# Thioredoxin minibinder: substitutions across the helix 1, loop and helix 3 contacts

The target is thioredoxin from Bacteroidia, possibly one domain of a longer protein.

Target: MLYTNLNHIESAEEYARILNENENVTIICGRMGPLCIPVYRIAEELEQKYSHVKIYDMEYDNPESYFFHALPEVQNLMEIPFTIYYKNGEVVKATAGLQTKNQIIAILDKEFAAPVNA

Starting minibinder: SLLSGPINSPRLYRVLLEFHRYGGDAPSKAEFAAMSDEEKRRAMLRVMRESKERYEERERRERGQ

No binding was measured for anything below: the structures and the outcomes are both computed predictions.

## Helix 1 and the loop before it

The first variant combined R11H and L12Y. In the starting template, binder Arg11 lay against target Leu19, Asn20, Asn22, Glu23 and Asn88. Its side chain hydrogen-bonded to Asn88 and to the backbone of Asn20. Binder Leu12 only grazed target Ala16 and Asn20. Computed binding went down sharply, and the model gave no trustworthy placement from which to read new contacts. One likely factor is that histidine is shorter than arginine and can form fewer hydrogen bonds, but the two substitutions were not separated.

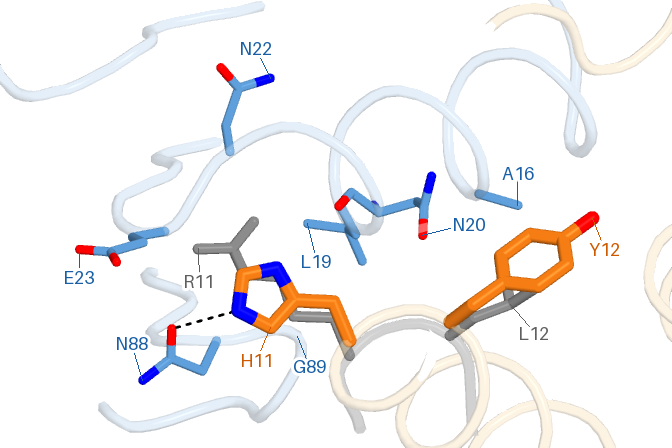
R11H and L12Y near target Leu19, Asn20 and Asn88, with the old side chains in gray, the new ones in orange and the target's residues in blue. The close-ups each come from a single predicted structure, whose polar contacts are dashed; the text follows the consensus of the predictions, so the two can differ.

The next variant carried P6Y, F19Y and R21W. Binder Pro6 offered a backbone hydrogen bond to target Asn20, Phe19 sat among target Ala12, Tyr15, Tyr66 and Phe67, and Arg21 rested on target Pro72. The calculation strongly disfavored the trio, again without a reliable pose. Tyrosine's added hydroxyl may suit the mostly nonpolar surroundings of Phe19 poorly, though any of the three could be responsible.

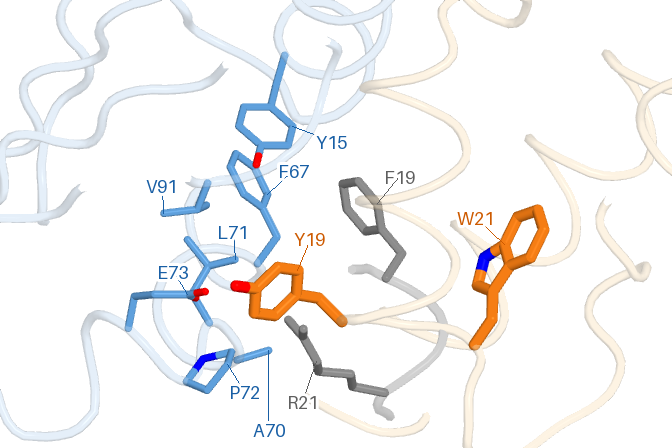
F19Y and R21W laid onto the earlier design's pose, near target Tyr15, Phe67, Ala70 and Pro72.

L2E and V15M came next. Binder Leu2 touched target Glu13 and Arg17, while Val15 filled a spot beside target Ala16 and Leu19. Predicted affinity fell a long way, and the new contacts could not be resolved. Glutamate would bring a negative charge close to target Glu13, a plausible penalty, but V15M may have contributed as well.

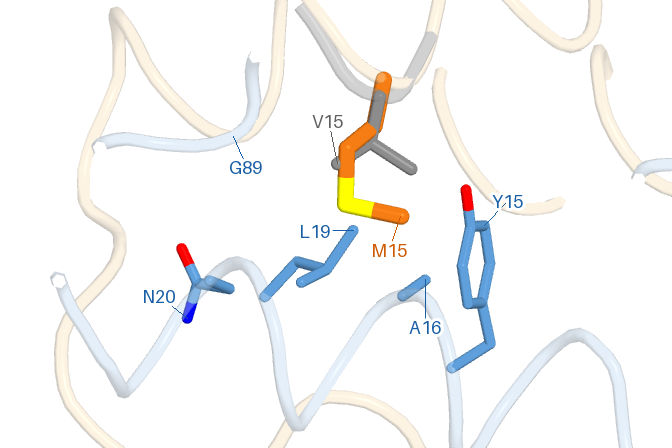
V15M near target Tyr15, Ala16 and Leu19.

Another variant joined L3G, F19P and Y22F. Binder Leu3 leaned on target Arg17, Phe19 held the aromatic contacts already described, and Tyr22 met target Ala70. The modelled interaction became far weaker, with no dependable pose. Proline lacks an aromatic ring and often disrupts helices, so F19P is a reasonable suspect, not a proven one.

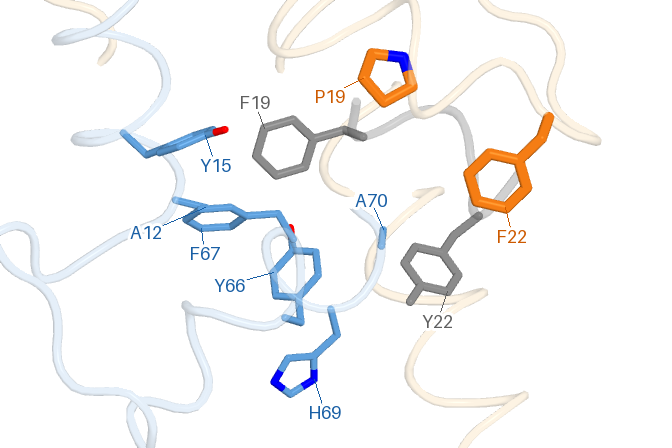
F19P and Y22F laid onto the earlier design's pose, near target Ala12, Tyr15, Tyr66, Phe67 and Ala70.

## Positions 18, 21 and 55 beside the target's Tyr66–Pro72 stretch

Here the substitutions were S9A, E18H and R21Y. Binder Ser9 had no steady target contact. Glu18 hydrogen-bonded to target Tyr15 and touched Leu71, and Arg21 still rested on Pro72. Computed binding went up, so all three substitutions entered the template. His18 kept the Tyr15 and Leu71 contacts, then added Tyr86 and a side-chain hydrogen bond to the backbone of Gly89. Tyr21 spread over Ala70, Leu71 and Pro72, while Ala9 remained without a steady contact. Broader contact from the two new rings may explain the gain, but their shares are unknown.

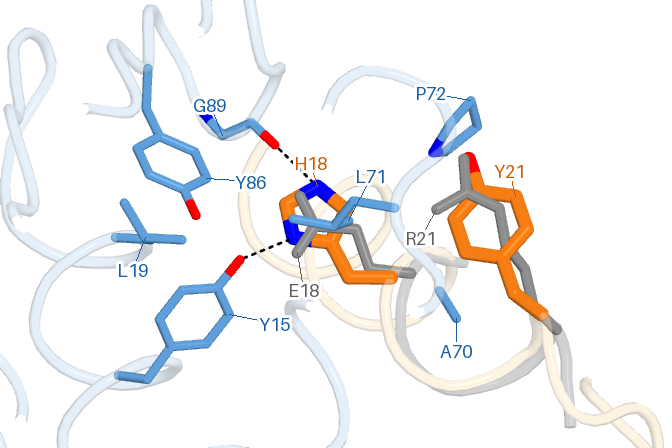
E18H and R21Y near target Tyr15, Leu71, Pro72, Tyr86 and Gly89.

From that template, a variant tried S1D with Y21R. Binder Ser1 merely brushed target Glu13, and Tyr21 covered the Ala70–Pro72 patch. Predicted affinity fell, and the template stayed unchanged. Asp1 made no steady contact, and Arg21 kept Ala70 and Pro72 but lost Leu71. Binder Ser51 gained a hydrogen bond to target Tyr66. A charged arginine probably gains less than tyrosine from this nonpolar patch, although S1D was also present.

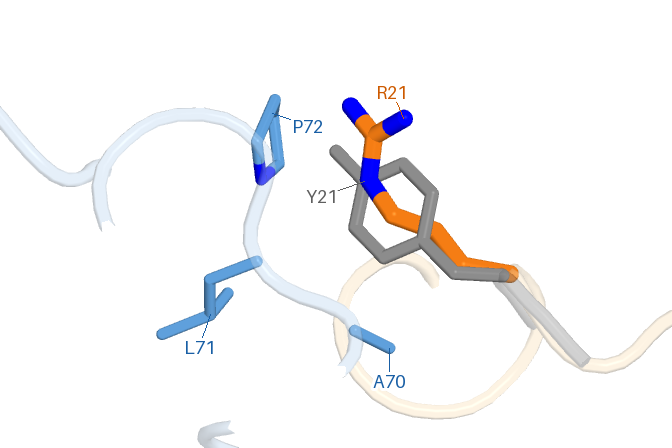
Y21R near target Ala70, Leu71 and Pro72.

S1N, I7L and Y55V followed. Ser1 was again a marginal contact, binder Ile7 skimmed target Asn20, and Tyr55 lay on target Tyr66. The modelled interaction weakened greatly. Asn1 found no steady partner, Leu7 was as marginal as Ile7, and Val55 hardly reached Tyr66. Nearby, binder Tyr21 lost Leu71, and Tyr22 exchanged its side-chain hydrogen bond to the backbone of Tyr66 for one to Gln75. Valine's smaller, ringless side chain may account for part of the drop.

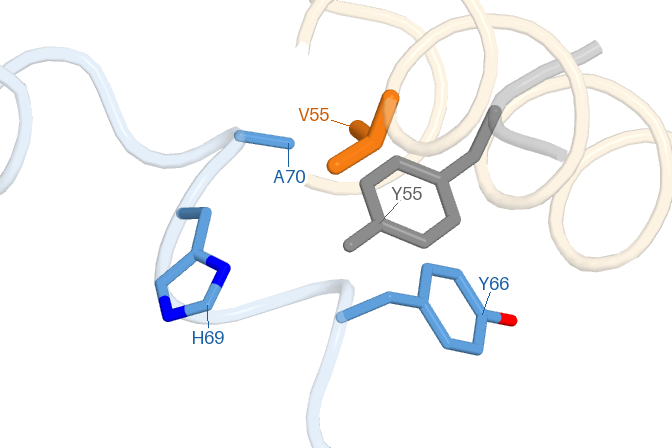
Y55V near target Tyr66, His69 and Ala70.

The next pair was R11K and H18N. Arg11 still held its network around target Asn20 and Asn88, and His18 linked Tyr15, Leu71, Tyr86 and the backbone of Gly89. This pair was heavily disfavored by the calculation. Lys11 hydrogen-bonded to the backbone of Asn20 and Asn22 but lost the bond to Asn88 and its contacts with Leu19 and Glu23. Asn18 kept the Gly89 bond, yet lost the one to Tyr15 and the contact with Tyr86. Binder Phe19 and Met48 gained Ala16, while Leu3 lost Arg17 and the backbones of Pro6 and Asn8 lost their bonds to Asn20. Lysine keeps the positive charge but has fewer hydrogen-bonding groups than arginine, a possible reason.

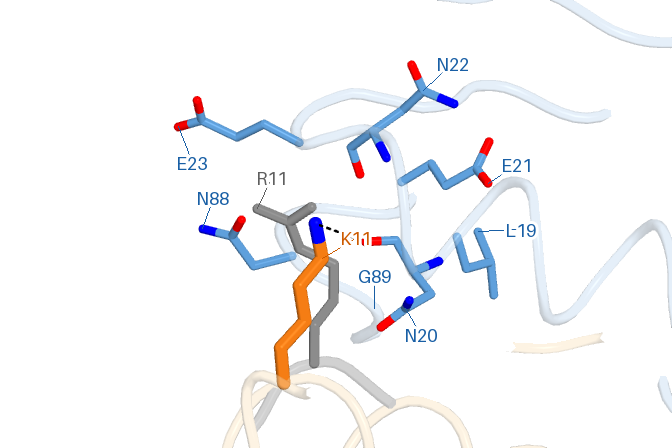
R11K near target Leu19, Asn20, Asn22, Glu23 and Asn88.

## The N-terminal loop and position 14

L3D, P6H and R14Q were tested together. Binder Leu3 now touched target Ala16 and Arg17, Pro6 gave its backbone bond to Asn20, and Arg14 hydrogen-bonded to the backbone of Asn88 while touching Gly89. Computed binding was essentially level, and the template was kept. Asp3 had no steady contact, and His6 preserved the backbone bond. Gln14 lost the bond to Asn88 but touched Gly89 and Glu90. Binder Ser51 gained a hydrogen bond to Tyr66, which may have offset some losses; the contacts do not settle it.

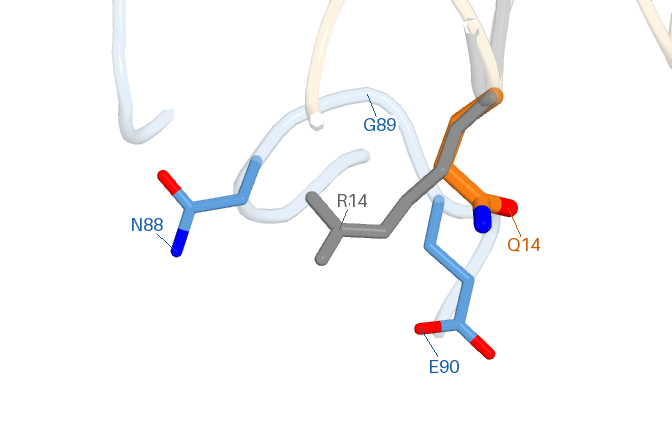
R14Q near target Asn88, Gly89 and Glu90.

L3Y, I7V and S51D formed the following variant. Leu3 and Ile7 had the contacts already given, and binder Ser51 lightly met target Tyr66. Predicted affinity dropped steeply. Tyr3 kept Arg17 but not Ala16, Val7 stayed marginal, and Asp51 both hydrogen-bonded to and touched Tyr66. Binder Met48 gained Ala16, and Lys52 gained a backbone bond to Tyr66. Tyr21 lost Leu71, and Tyr22 lost its bond to the backbone of Tyr66. These mixed changes do not explain so large a fall.

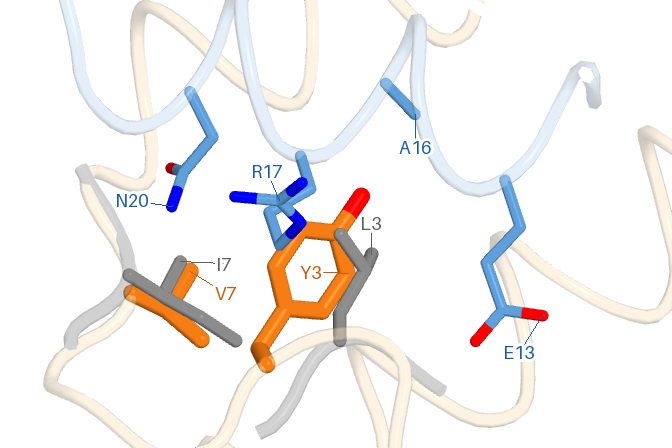
L3Y and I7V near target Glu13, Ala16, Arg17 and Asn20.

N8Y, V15N and Y21L were then combined. Binder Asn8 supplied a backbone hydrogen bond to target Asn20, Val15 touched Tyr15, Ala16 and Leu19, and Tyr21 covered Ala70, Leu71 and Pro72. The modelled interaction became much weaker, and its geometry was too uncertain to interpret. Asparagine's polar amide may be a poor replacement for valine beside Ala16 and Leu19, but the other substitutions cloud the case.

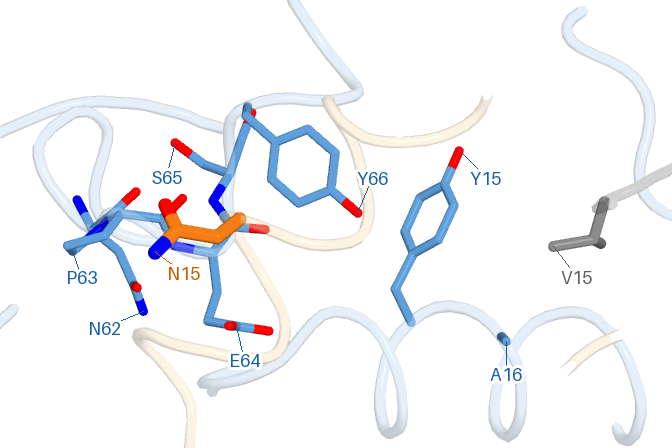
V15N laid onto the earlier design's pose, near target Tyr15, Ala16 and Tyr66.

A variant with L3Q and N8L removed leucine from one loop position and placed it at another. Leu3 had been on Ala16 and Arg17, and Asn8 had its backbone bond to Asn20. The calculation disfavored this strongly. Gln3 had no steady contact, and Leu8 only skimmed Asn20, without the bond. Binder Leu12 gained Asn20, Arg14 lost Gly89, and Val15 lost Tyr15. Since L3D had given up the same contacts in a variant that held level, the lost bond at position 8 may matter more here.

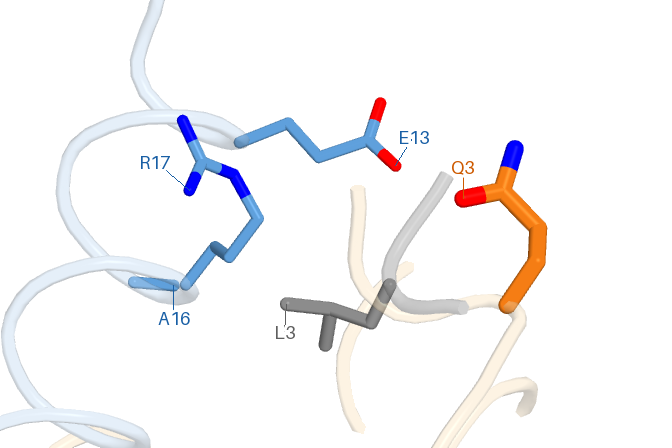
L3Q near target Glu13, Ala16 and Arg17.

I7E, N8S and R14K came next, replacing a marginal contact at Ile7, the backbone bond at Asn8 and Arg14's reach to Asn88 and Gly89. Computed binding went down, though less drastically. Glu7 made no steady contact, and Ser8 lost the bond to Asn20. Lys14 kept its bond to the backbone of Asn88 and formed a salt bridge with Glu90, but left Gly89. Arg11 gained Gly89 and a bond to the backbone of Leu19, and Leu12 gained a backbone bond to Asn20. Leu3 lost Arg17, and Pro6 lost its bond to Asn20. The new salt bridge apparently did not make up for the other changes.

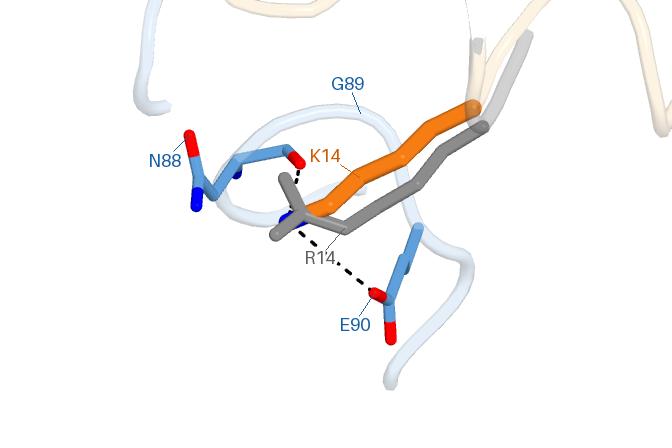
R14K near target Asn88, Gly89 and Glu90.

## Position 14, helix 3 and the Glu13 side

The next variant paired R14N with M48L. Arg14 held the backbone of target Asn88 and touched Gly89; binder Met48 touched Ala12 and Glu13 and gave a backbone bond to Tyr66. Predicted affinity rose, and both substitutions joined the template. Asn14 retained the Asn88 bond and Gly89 while adding Glu90. Leu48 kept Ala12 and Glu13 but lost the backbone bond. Arg11 gained a bond to the backbone of Glu21, Met44 gained Ala16, and Ser51 gained a bond to Tyr66, whereas Tyr21 lost Leu71 and Pro72. Asparagine's small polar side chain seems adequate at position 14, but the gain belongs to the pair.

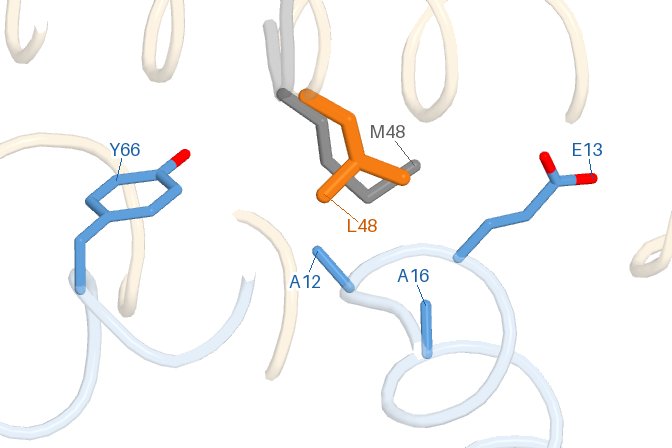
M48L near target Ala12, Glu13, Ala16 and Tyr66.

L2V and R11F were tried on this template. Leu2 now touched target Glu13, Glu14 and Arg17 and gave a backbone bond to Glu13. Arg11 hydrogen-bonded to Asn88 and to the backbone of Asn20 and Glu21. Computed binding collapsed, with no reliable pose. Phenylalanine's side chain cannot replace those hydrogen bonds, a likely contributor alongside the untested share of L2V.

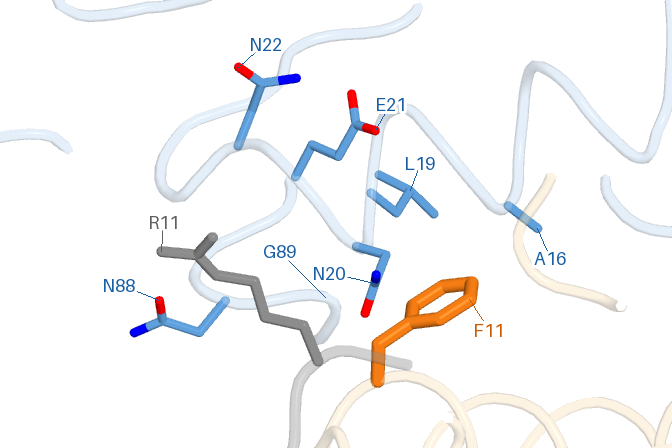
R11F near target Leu19, Asn20, Glu21, Asn22 and Asn88.

L2D, F19L and K52H made up another variant. Leu2 and Phe19 had the contacts described above, and binder Lys52 formed a salt bridge with target Glu64, touched Tyr66 and gave it a backbone bond. The modelled interaction was far weaker. Asp2 only skimmed Glu13 and Arg17, Leu19 kept just Phe67, and His52 lost Glu64, touching Tyr66 and bonding to the backbone of Pro63. His18 lost its Tyr15 bond and Tyr86 but gained Val91; Tyr22 lost Tyr66. Leu48 regained a backbone bond to Tyr66, and Tyr55 gained His69. Losing the ring at position 19 plausibly hurt, but all three changes removed contacts.

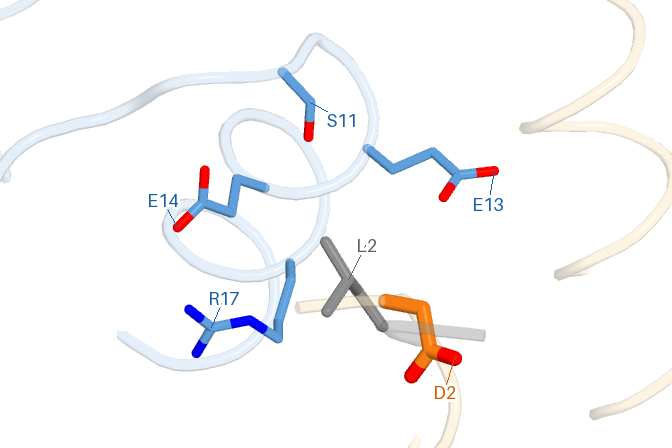
L2D near target Ser11, Glu13, Glu14 and Arg17.

The overall best design was therefore the R14N and M48L variant, which also carried S9A, E18H and R21Y. Its predicted affinity was far above the starting design's.

Final minibinder: SLLSGPINAPRLYNVLLHFHYYGGDAPSKAEFAAMSDEEKRRAMLRVLRESKERYEERERRERGQ

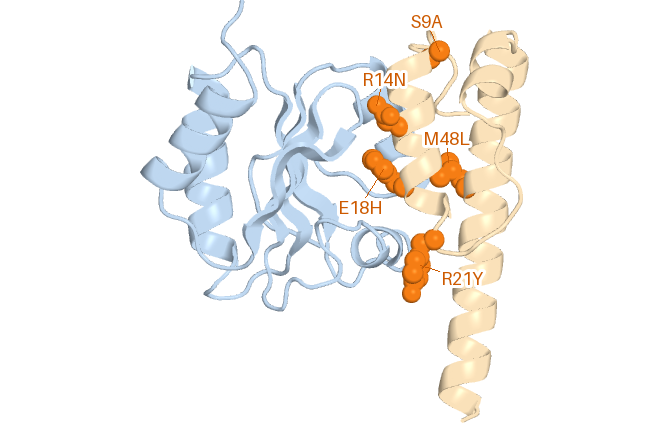
The whole final complex, with the target in pale blue, the binder in pale orange and the side chains that differ from the start as orange spheres.

## What this thioredoxin wants from a binder

The predictions favor arginine at binder position 11, where it reaches target Asn20 and Asn88; histidine, lysine and phenylalanine all appeared in much weaker variants, always with a partner substitution. They also favor phenylalanine at position 19, against Ala12, Tyr15, Tyr66 and Phe67. Tyrosine, proline and leucine fared badly there, again in company.

Leucine at position 2 and valine at 15 look worth keeping, as does the backbone bond from position 8 to Asn20, though none was tested alone. Tyr55 and Lys52 serve Tyr66 and Glu64, with the same caveat. Position 3 is less clear: losing its contacts was tolerated once, but other changes there came in much weaker variants.

Histidine at 18 and tyrosine at 21 are favored as a pair for Tyr15, Gly89 and the Ala70 side. At 14, a small polar asparagine that holds the backbone of Asn88 was favored together with leucine at 48. The predictions advise against acids near Glu13, polar replacements in the nonpolar contacts of helix 1, and trading the Asn20 contacts for a new salt bridge elsewhere.